Interviewer: The target is a BadM/Rrf2 family transcriptional regulator from Eubacteriales: MKISTKGRYGLEAIVDLAIHSSEGRVSLKSIAERCGMSEAYILQIFLILRRAGIVESIRGAQGGYVLARDPSQITVGEILTVLEGPLAPVPCIAEKTKRSKSSCERYENCTARSFWEKIMNTLNDVANSITVEDLVKCYNSTVSQNTELEYYI

The starting minibinder is: GFADAFEVLLSIYDLLSDIIRRLLRRRRRARRRRGGRNDDDDEQEDRQAARALNQLMGRFFRRFFDDLRRF

Computed backbone of the complex, before any changes:
């Protein structure tokens, strides 16, 4: 399964928003310019994210976006699930409409299905343990982020 | 199956790696406009960020495999 363009751009835009939120609210135009994305496309993504409670919009001359929650409370799994749907490596087998209707033995062969559901749940649990704050920390892990070092070194 | 779940994890890793690299590239470009730092500092930034991401993703992969070994 591949993560779509929407998922890639949405996650990148959220991390960009988190990085620049310390300077106040962040305009969609600035996110679009930094990320090399069309403003219209980012707006479509942010409307979805706003409906999910991940970002909030601010109207008026000071218009822009902020994160709706602390970056430590927003996960990569959450963002990708909202934009891509469930992080399932294989769709859950559709209802047992064929072959399983009579004896349920194929349906009752849930050992393999239960194992894949456990793998799926484990994948989602791990993806939901990675936060936007973790990514911001990776971005900020460099010595160059220290303003005093930049001025005196 | 299992191979498919591993592919999703790798896709997430590739995605996060690409995002971090793009963000750092933009930061360096902005700094150069202001008369910023030399190329050695840029390479150190990339290495530091890559190490941090690899440590994060290493915990992620270890947790994934540890959780699955219990079944």
């Amino acid at each position: 399964m591949k993560i779509s363009t929407k998922g890639r751009y949405g996650l990148e835009a959220i991390v960009d928003l988190a990085i620049h939120s310390s300077e106040g609210r962040v305009s969609l135009k600035s996110i679009a310019e930094r990320c090399g994305m069309s403003e219209a496309y980012i707006l479509q993504i942010f409307l979805i994210l706003r409906r999910a409670g991940i970002v909030e919009s601010i109207r008026g001359a000071q218009g822009g976006y902020v994160l709706a929650r602390d970056p430590s409370q927003i996960t990569v799994g959450e963002i990708l699930t909202v934009l891509e749907g469930p992080l399932a490596p294989v769709p859950c087998i559709a209802e047992k409409t064929k072959r399983s209707k009579s004896s349920c033995e194929r349906y009752e062969n849930c050992t393999a299905r239960s194992f894949w559901e456990k793998i799926m749940n484990t994948l989602n649990d791990v993806a939901n343990s990675i936060t936007v704050e973790d990514l911001v920390k990776c971005y900020n892990s460099t010595v160059s982020q220290n303003t005093e070092l930049e001025y005196y070194i | 199956g299992f191979a498919d779940a591993f592919e999703v994890l790798l896709s997430i890793y590739d995605l996060l790696s690409d995002i971090i690299r793009r963000l750092l590239r933009r930061r360096r470009r902005a700094r150069r406009r202001r008369g910023g730092r030399n190329d050695d500092d840029d390479e150190q930034e990339d290495r530091q960020a890559a190490r941090a991401l690899n440590q994060l993703m290493g915990r992620f992969f270890r947790r994934f495999f540890d959780d699955l070994r219990r079944f």

All structures and binding effects here are computational predictions, not measurements.

What happens with binder substitutions L15Y and R27K?

Designer: L15 rests against target I3, R8, L11 and L80, while R27 hydrogen-bonds to target Y139 and T142. The variant ranks far worse. Y15 trades L11 and L80 for backbone hydrogen bonds to target G7 and R8, and K27 loses arginine's bonds. Tyrosine may be too bulky here, but either substitution could be responsible.

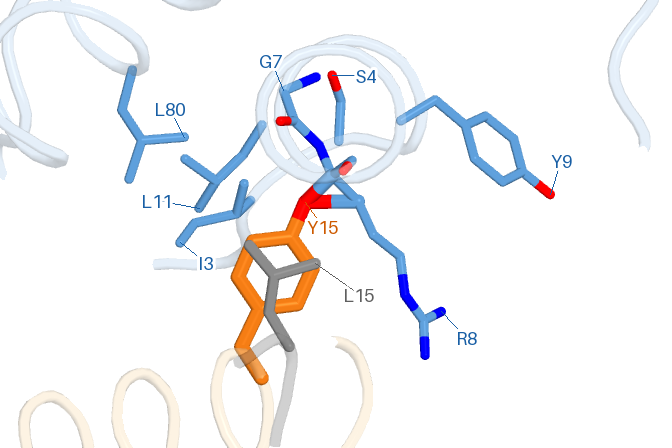
L15Y near target I3, R8, L11 and L80, with the old side chain gray, the new orange and the target blue. Dashes in these pictures mark polar contacts in a single prediction; the discussion ignores those that don't recur across predictions.

Interviewer: And E45N with F60M?

Designer: E45 touches target T142, and F60 covers target V126 and I130. The pair outperforms the start in silico and becomes the template. N45 only grazes the target, while M60 keeps both hydrophobic partners, perhaps fitting them more flexibly.

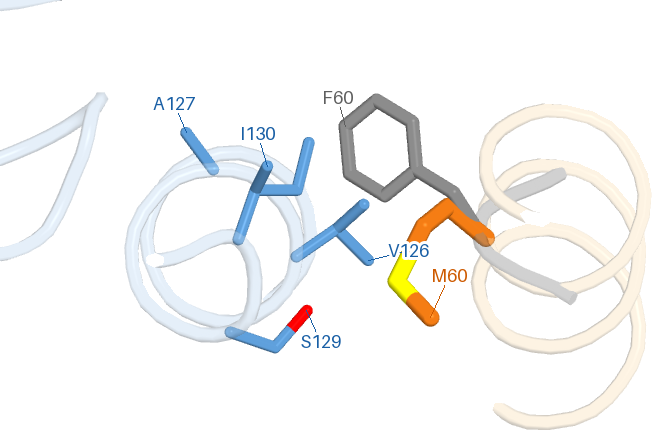
F60M beside target V126 and I130.

Interviewer: What about G1S and A49V?

Designer: G1 brushes target W116, and A49 brushes target C138 and S141. This is computed to be unfavorable, so the template stays. The new residues make the same faint contacts, which leaves the result unexplained.

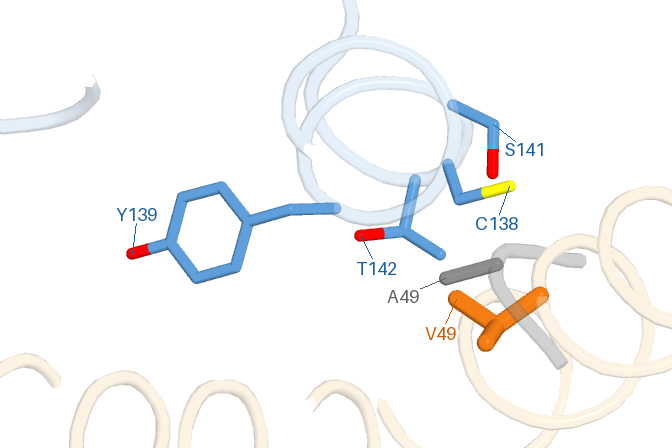
A49V near target C138 and S141.

Interviewer: S11L, L24F, A49G and Q55V together?

Designer: L24 lies against target Y139, while the others make little or no contact. The set underperforms badly in silico. L11, F24 and V55 pick up target M1, C138 and V143 respectively, but binder L16 loses target I130. Glycine may also destabilize the second helix.

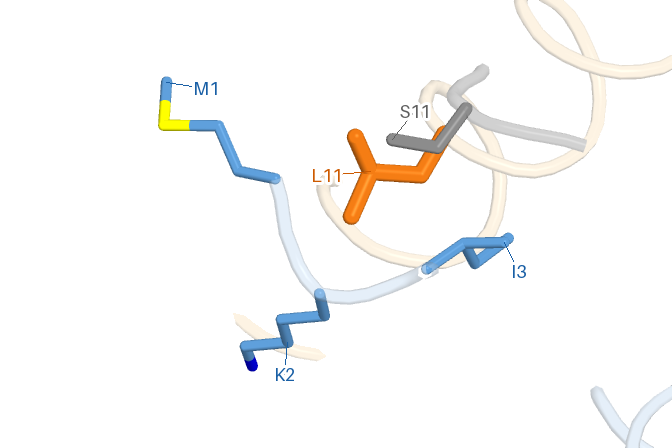
S11L beside target M1, K2 and I3.

Interviewer: How about I20V, A49V, N54D and D67R?

Designer: I20 meets target L135, A49 skims target C138, N54 has no steady partner, and D67 grazes target K118 and T122. The variant ranks better, and all four carry forward. V20 touches both L135 and C138, and R67 forms a salt bridge with target D125. Reversing the charge near that aspartate plausibly helps, though its effect isn't isolated.

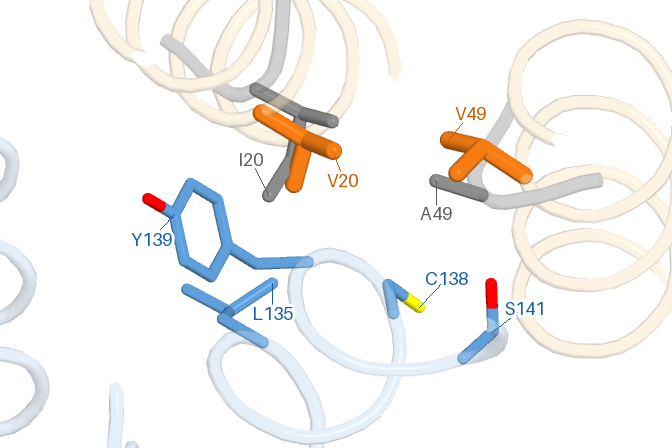
I20V and A49V near target L135, C138 and S141.

Interviewer: What do L9F, I19N, L24G and L68E do?

Designer: L9 contacts target L123 and V126, I19 target L11 and E12, L24 target Y139, and L68 target K118, I119 and T122. By the model, this variant is far less likely to bind, and it cannot be placed reliably. Removing three hydrophobic side chains probably strips away too much packing.

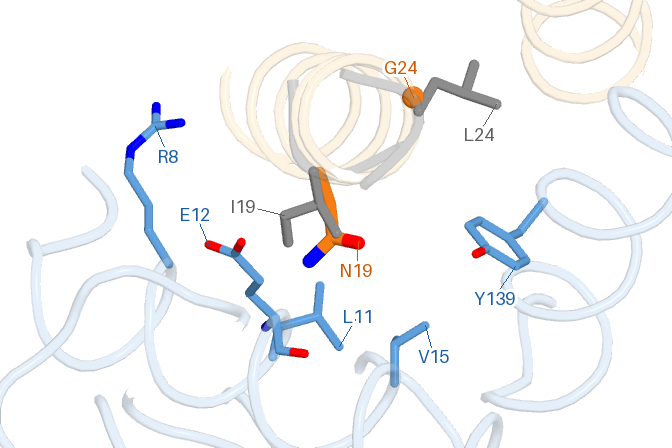
I19N and L24G with target L11, E12 and Y139.

Interviewer: And V49F with F64N?

Designer: V49 lightly touches target C138 and S141, while F64 spans target T122, L123 and V126. The pair is expected to hurt greatly, and again no dependable binding arrangement emerges. Asparagine may leave a hydrophobic patch uncovered, or F49 may crowd its site.

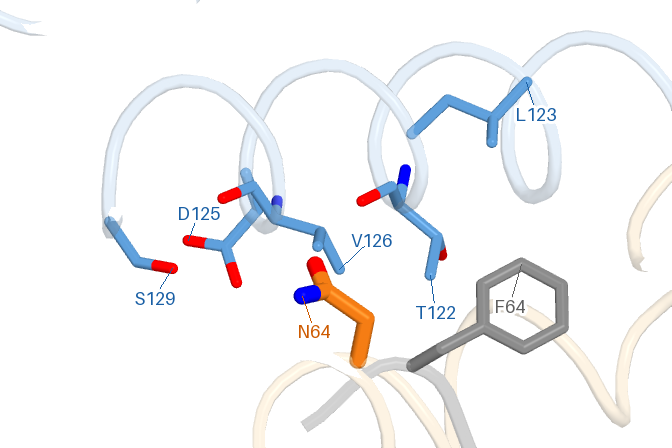
F64N, overlaid on the earlier design's pose, near target T122, L123 and V126.

Interviewer: What about R37Q and R59Y?

Designer: R37 and R59 form salt bridges with target E150 and D134 respectively. The variant ranks worse. Both bridges vanish, although Y59 hydrogen-bonds to target S129. Lost charge pairing is a likely cause.

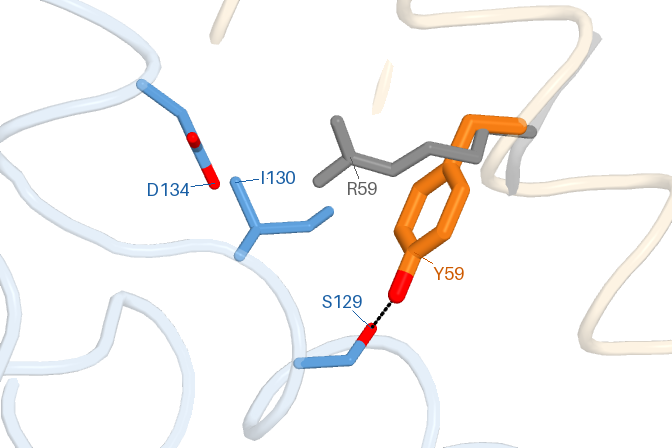
R59Y beside target S129 and D134.

Interviewer: V8L and A52K?

Designer: V8 contacts target M1 and L123, and A52 sits on target C138. The ranking is essentially unchanged, so neither is kept. L8 gives up L123 while K52 adds target S141, possibly an even trade.

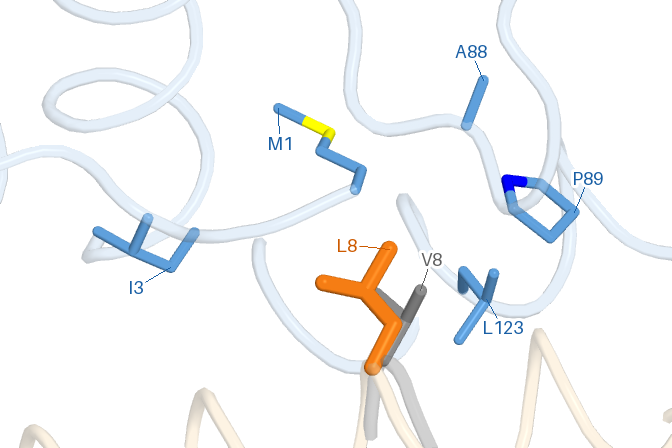
V8L near target M1, P89 and L123.

Interviewer: How do L15I, L16V, R37G and N45E fare?

Designer: L15 and L16 fill a largely hydrophobic patch including target L11, V76, L80 and I130. R37 pairs with target E150, and N45 now touches target T142. The set is computed to be neutral and is left behind. E45 keeps T142, but those other contacts disappear. The branched hydrophobic replacements seem adequate, so losing L11 and L80 is unlikely by itself to explain the L15Y variant.

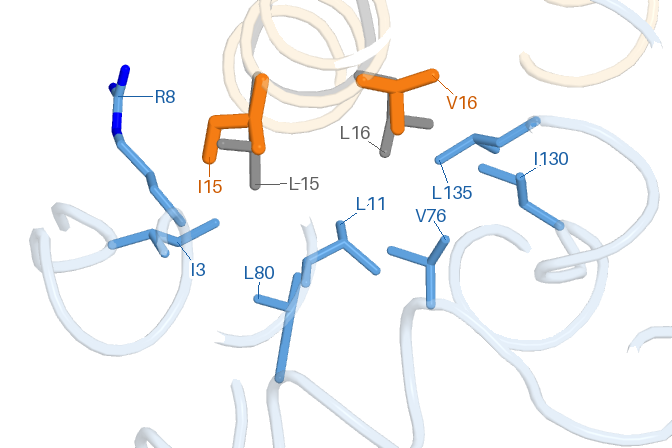
L15I and L16V among target L11, V76, L80, I130 and L135.

Interviewer: And I19T with F71M?

Designer: Binder I19 lies against target L11 and E12, and the terminal F71 against target K118. This is computed to be favorable and becomes the template. T19 keeps both partners, and M71 adds target F115. Threonine may suit the partly polar site, or flexible methionine may settle better at the edge.

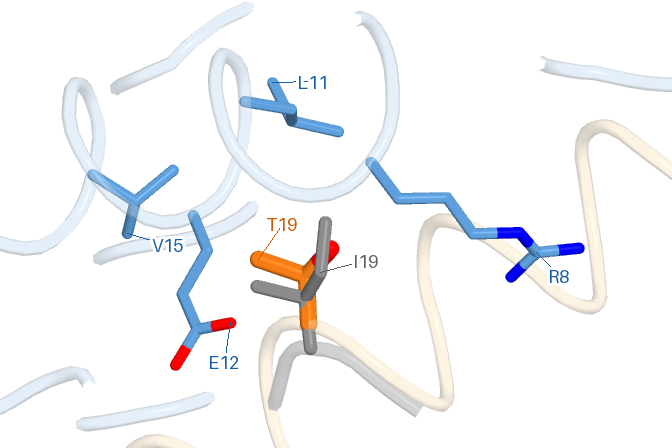
I19T beside target L11 and E12.

Interviewer: What about F2L and I12L?

Designer: F2 grazes target I119, and I12 grazes target A127. The variant ranks level with the template, which stays. L12 sits more snugly on A127 and L2 remains peripheral, suggesting some freedom among hydrophobic residues.

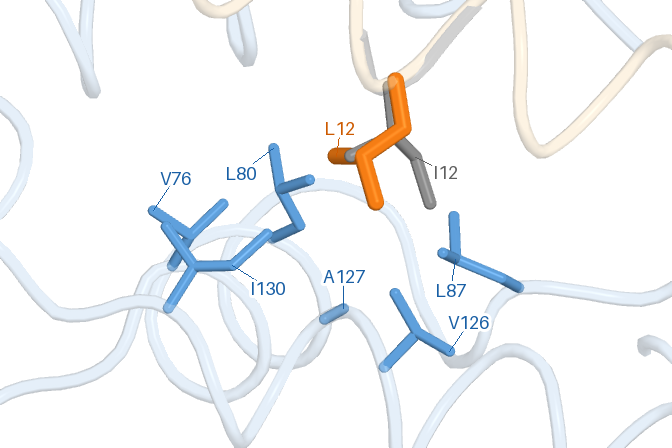
I12L near target L80, A127 and I130.

Interviewer: G1P, S11W, R26K and L53I?

Designer: G1 and S11 make faint contacts, and L53 touches target C138. R26 pairs with target E12 and hydrogen-bonds to the backbone of target R34 and C35. The combination underperforms heavily in silico. K26 keeps the salt bridge but loses the R34 bond. P1 reaches target F115 and W116, and W11 reaches target K2. Binder L15 loses target I3, perhaps through crowding by tryptophan.

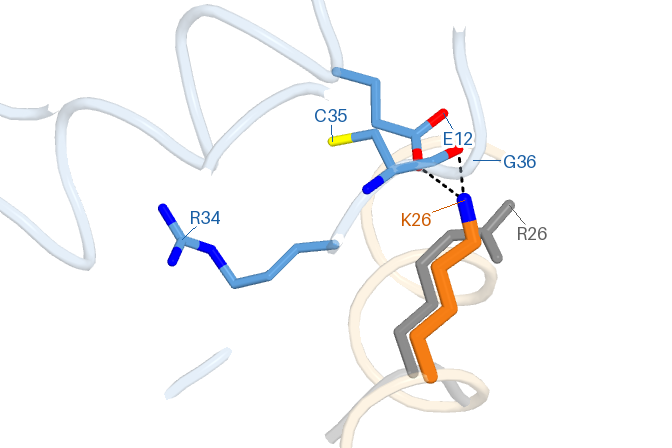
R26K beside target E12, R34 and C35.

Interviewer: What happens with L15A, R27P, N45S and A52T?

Designer: L15 occupies its hydrophobic patch, R27 contacts target Y139 and T142, N45 shares T142, and A52 meets target C138. The variant ranks far worse. A15 retains only target I3 and R8, P27 loses contact, and binder R26 loses its bridge to target E12. Proline probably distorts the first helix, and alanine may be too small.

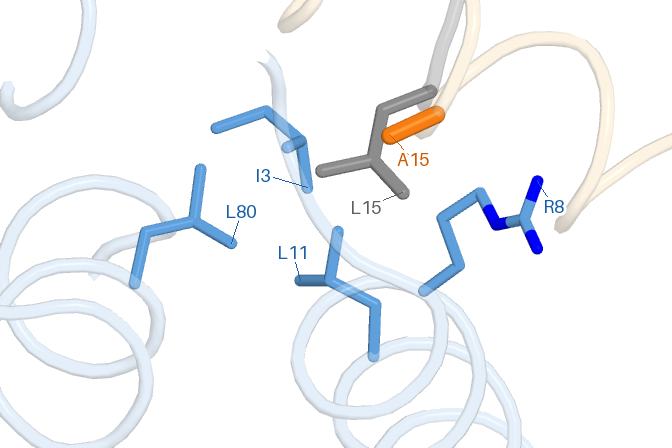
L15A near target I3, R8, L11 and L80.

Interviewer: And A30R, D41Q, Q44E and L53F?

Designer: Only L53 has a steady partner, target C138. By the model, this variant is more likely to bind, and it becomes the template. R30 hydrogen-bonds to target Y139 and lies against target R34 despite their like charges. The other three make little or no contact, so R30 extending the interface is a plausible but unproven explanation.

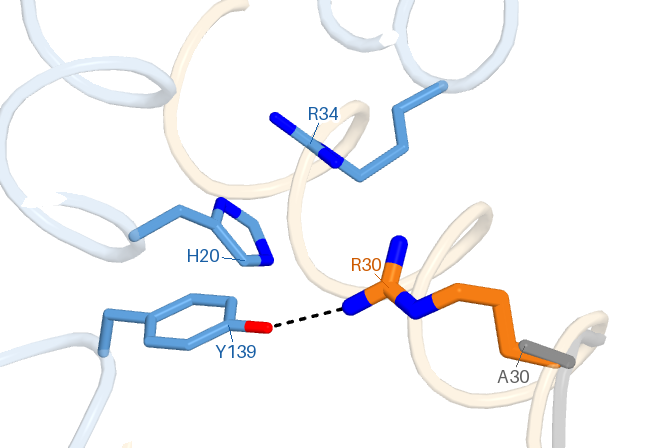
A30R among target H20, R34 and Y139.

Interviewer: How about D42A and R63V?

Designer: D42 has no steady contact, while R63 pairs with target D125 and touches target V126 and S129. The pair is expected to make little difference and isn't kept. V63 retains only V126. The bridge may be dispensable because binder R67 also pairs with D125.

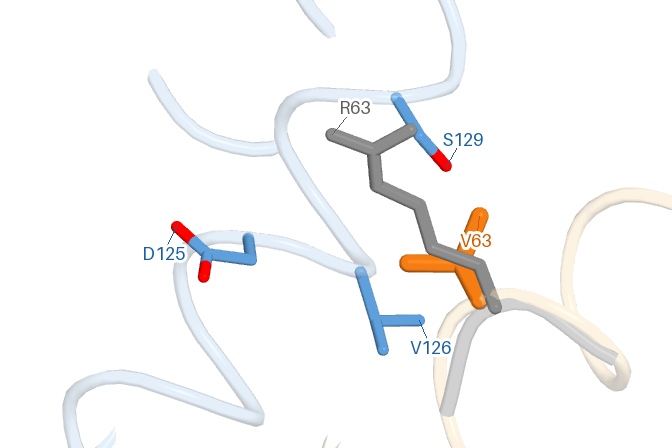
R63V beside target D125, V126 and S129.

Interviewer: And L9A with N45F?

Designer: L9 now only skims target L123 and V126, and N45 rests on target T142. This is computed to be strongly unfavorable. A9 just brushes L123, F45 shifts to target N140, and binder R30 loses its bond to target Y139. Alanine may weaken packing within the binder, or phenylalanine may displace the second helix.

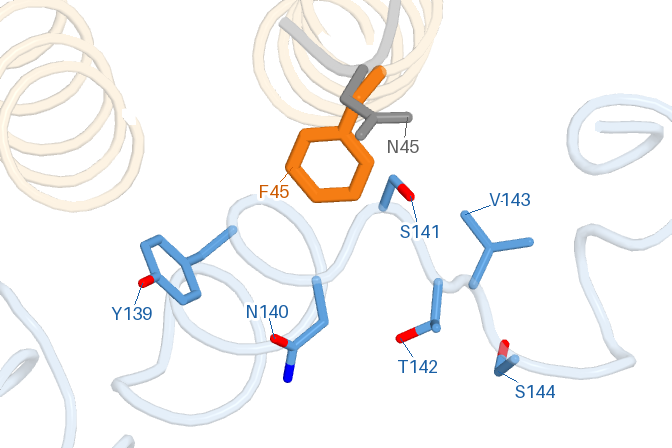
N45F near target Y139, N140 and T142.

Interviewer: Which design comes out best overall?

Designer: The one carrying I19T, I20V, A30R, D41Q, Q44E, E45N, A49V, L53F, N54D, F60M, D67R and F71M. It ranks far better than the start, with a confidently predicted interface: GFADAFEVLLSIYDLLSDTVRRLLRRRRRRRRRRGGRNDDQDEENDRQVARAFDQLMGRMFRRFFDRLRRM

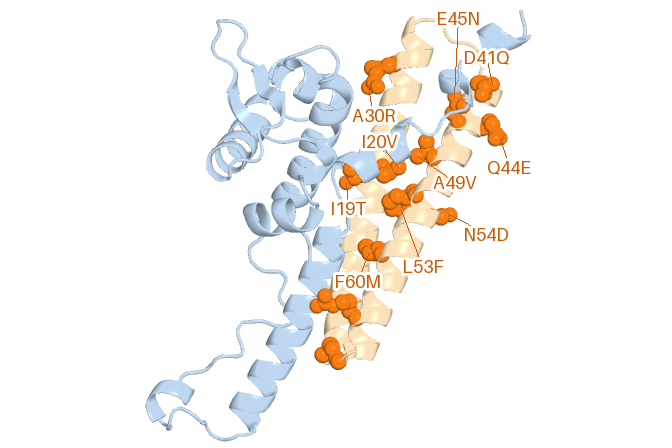
The final complex, with the target pale blue, the binder pale orange and changed side chains as orange spheres.

Interviewer: What does this target want from a binder?

Designer: The predictions favor a hydrophobic center with positively charged flanks. In the center, binder L15 and L16 cover target L11, V76, L80 and L135, binder L23 and L24 meet target Y139, and binder M60 and F64 cover target V126. On the flanks, binder R22 and R26 pair with target E12, binder R59 with target D134, and binder R67 with target D125. Binder R27 and R30 hydrogen-bond to target Y139.

Threonine fits at binder position 19 and methionine at 71, and conservative hydrophobic swaps are often tolerated. Because the substitutions come in groups, the warnings are tentative: the predictions disfavor variants with helical proline or glycine, tyrosine or alanine at 15, replacements for L9, or polar residues at 64 and 68.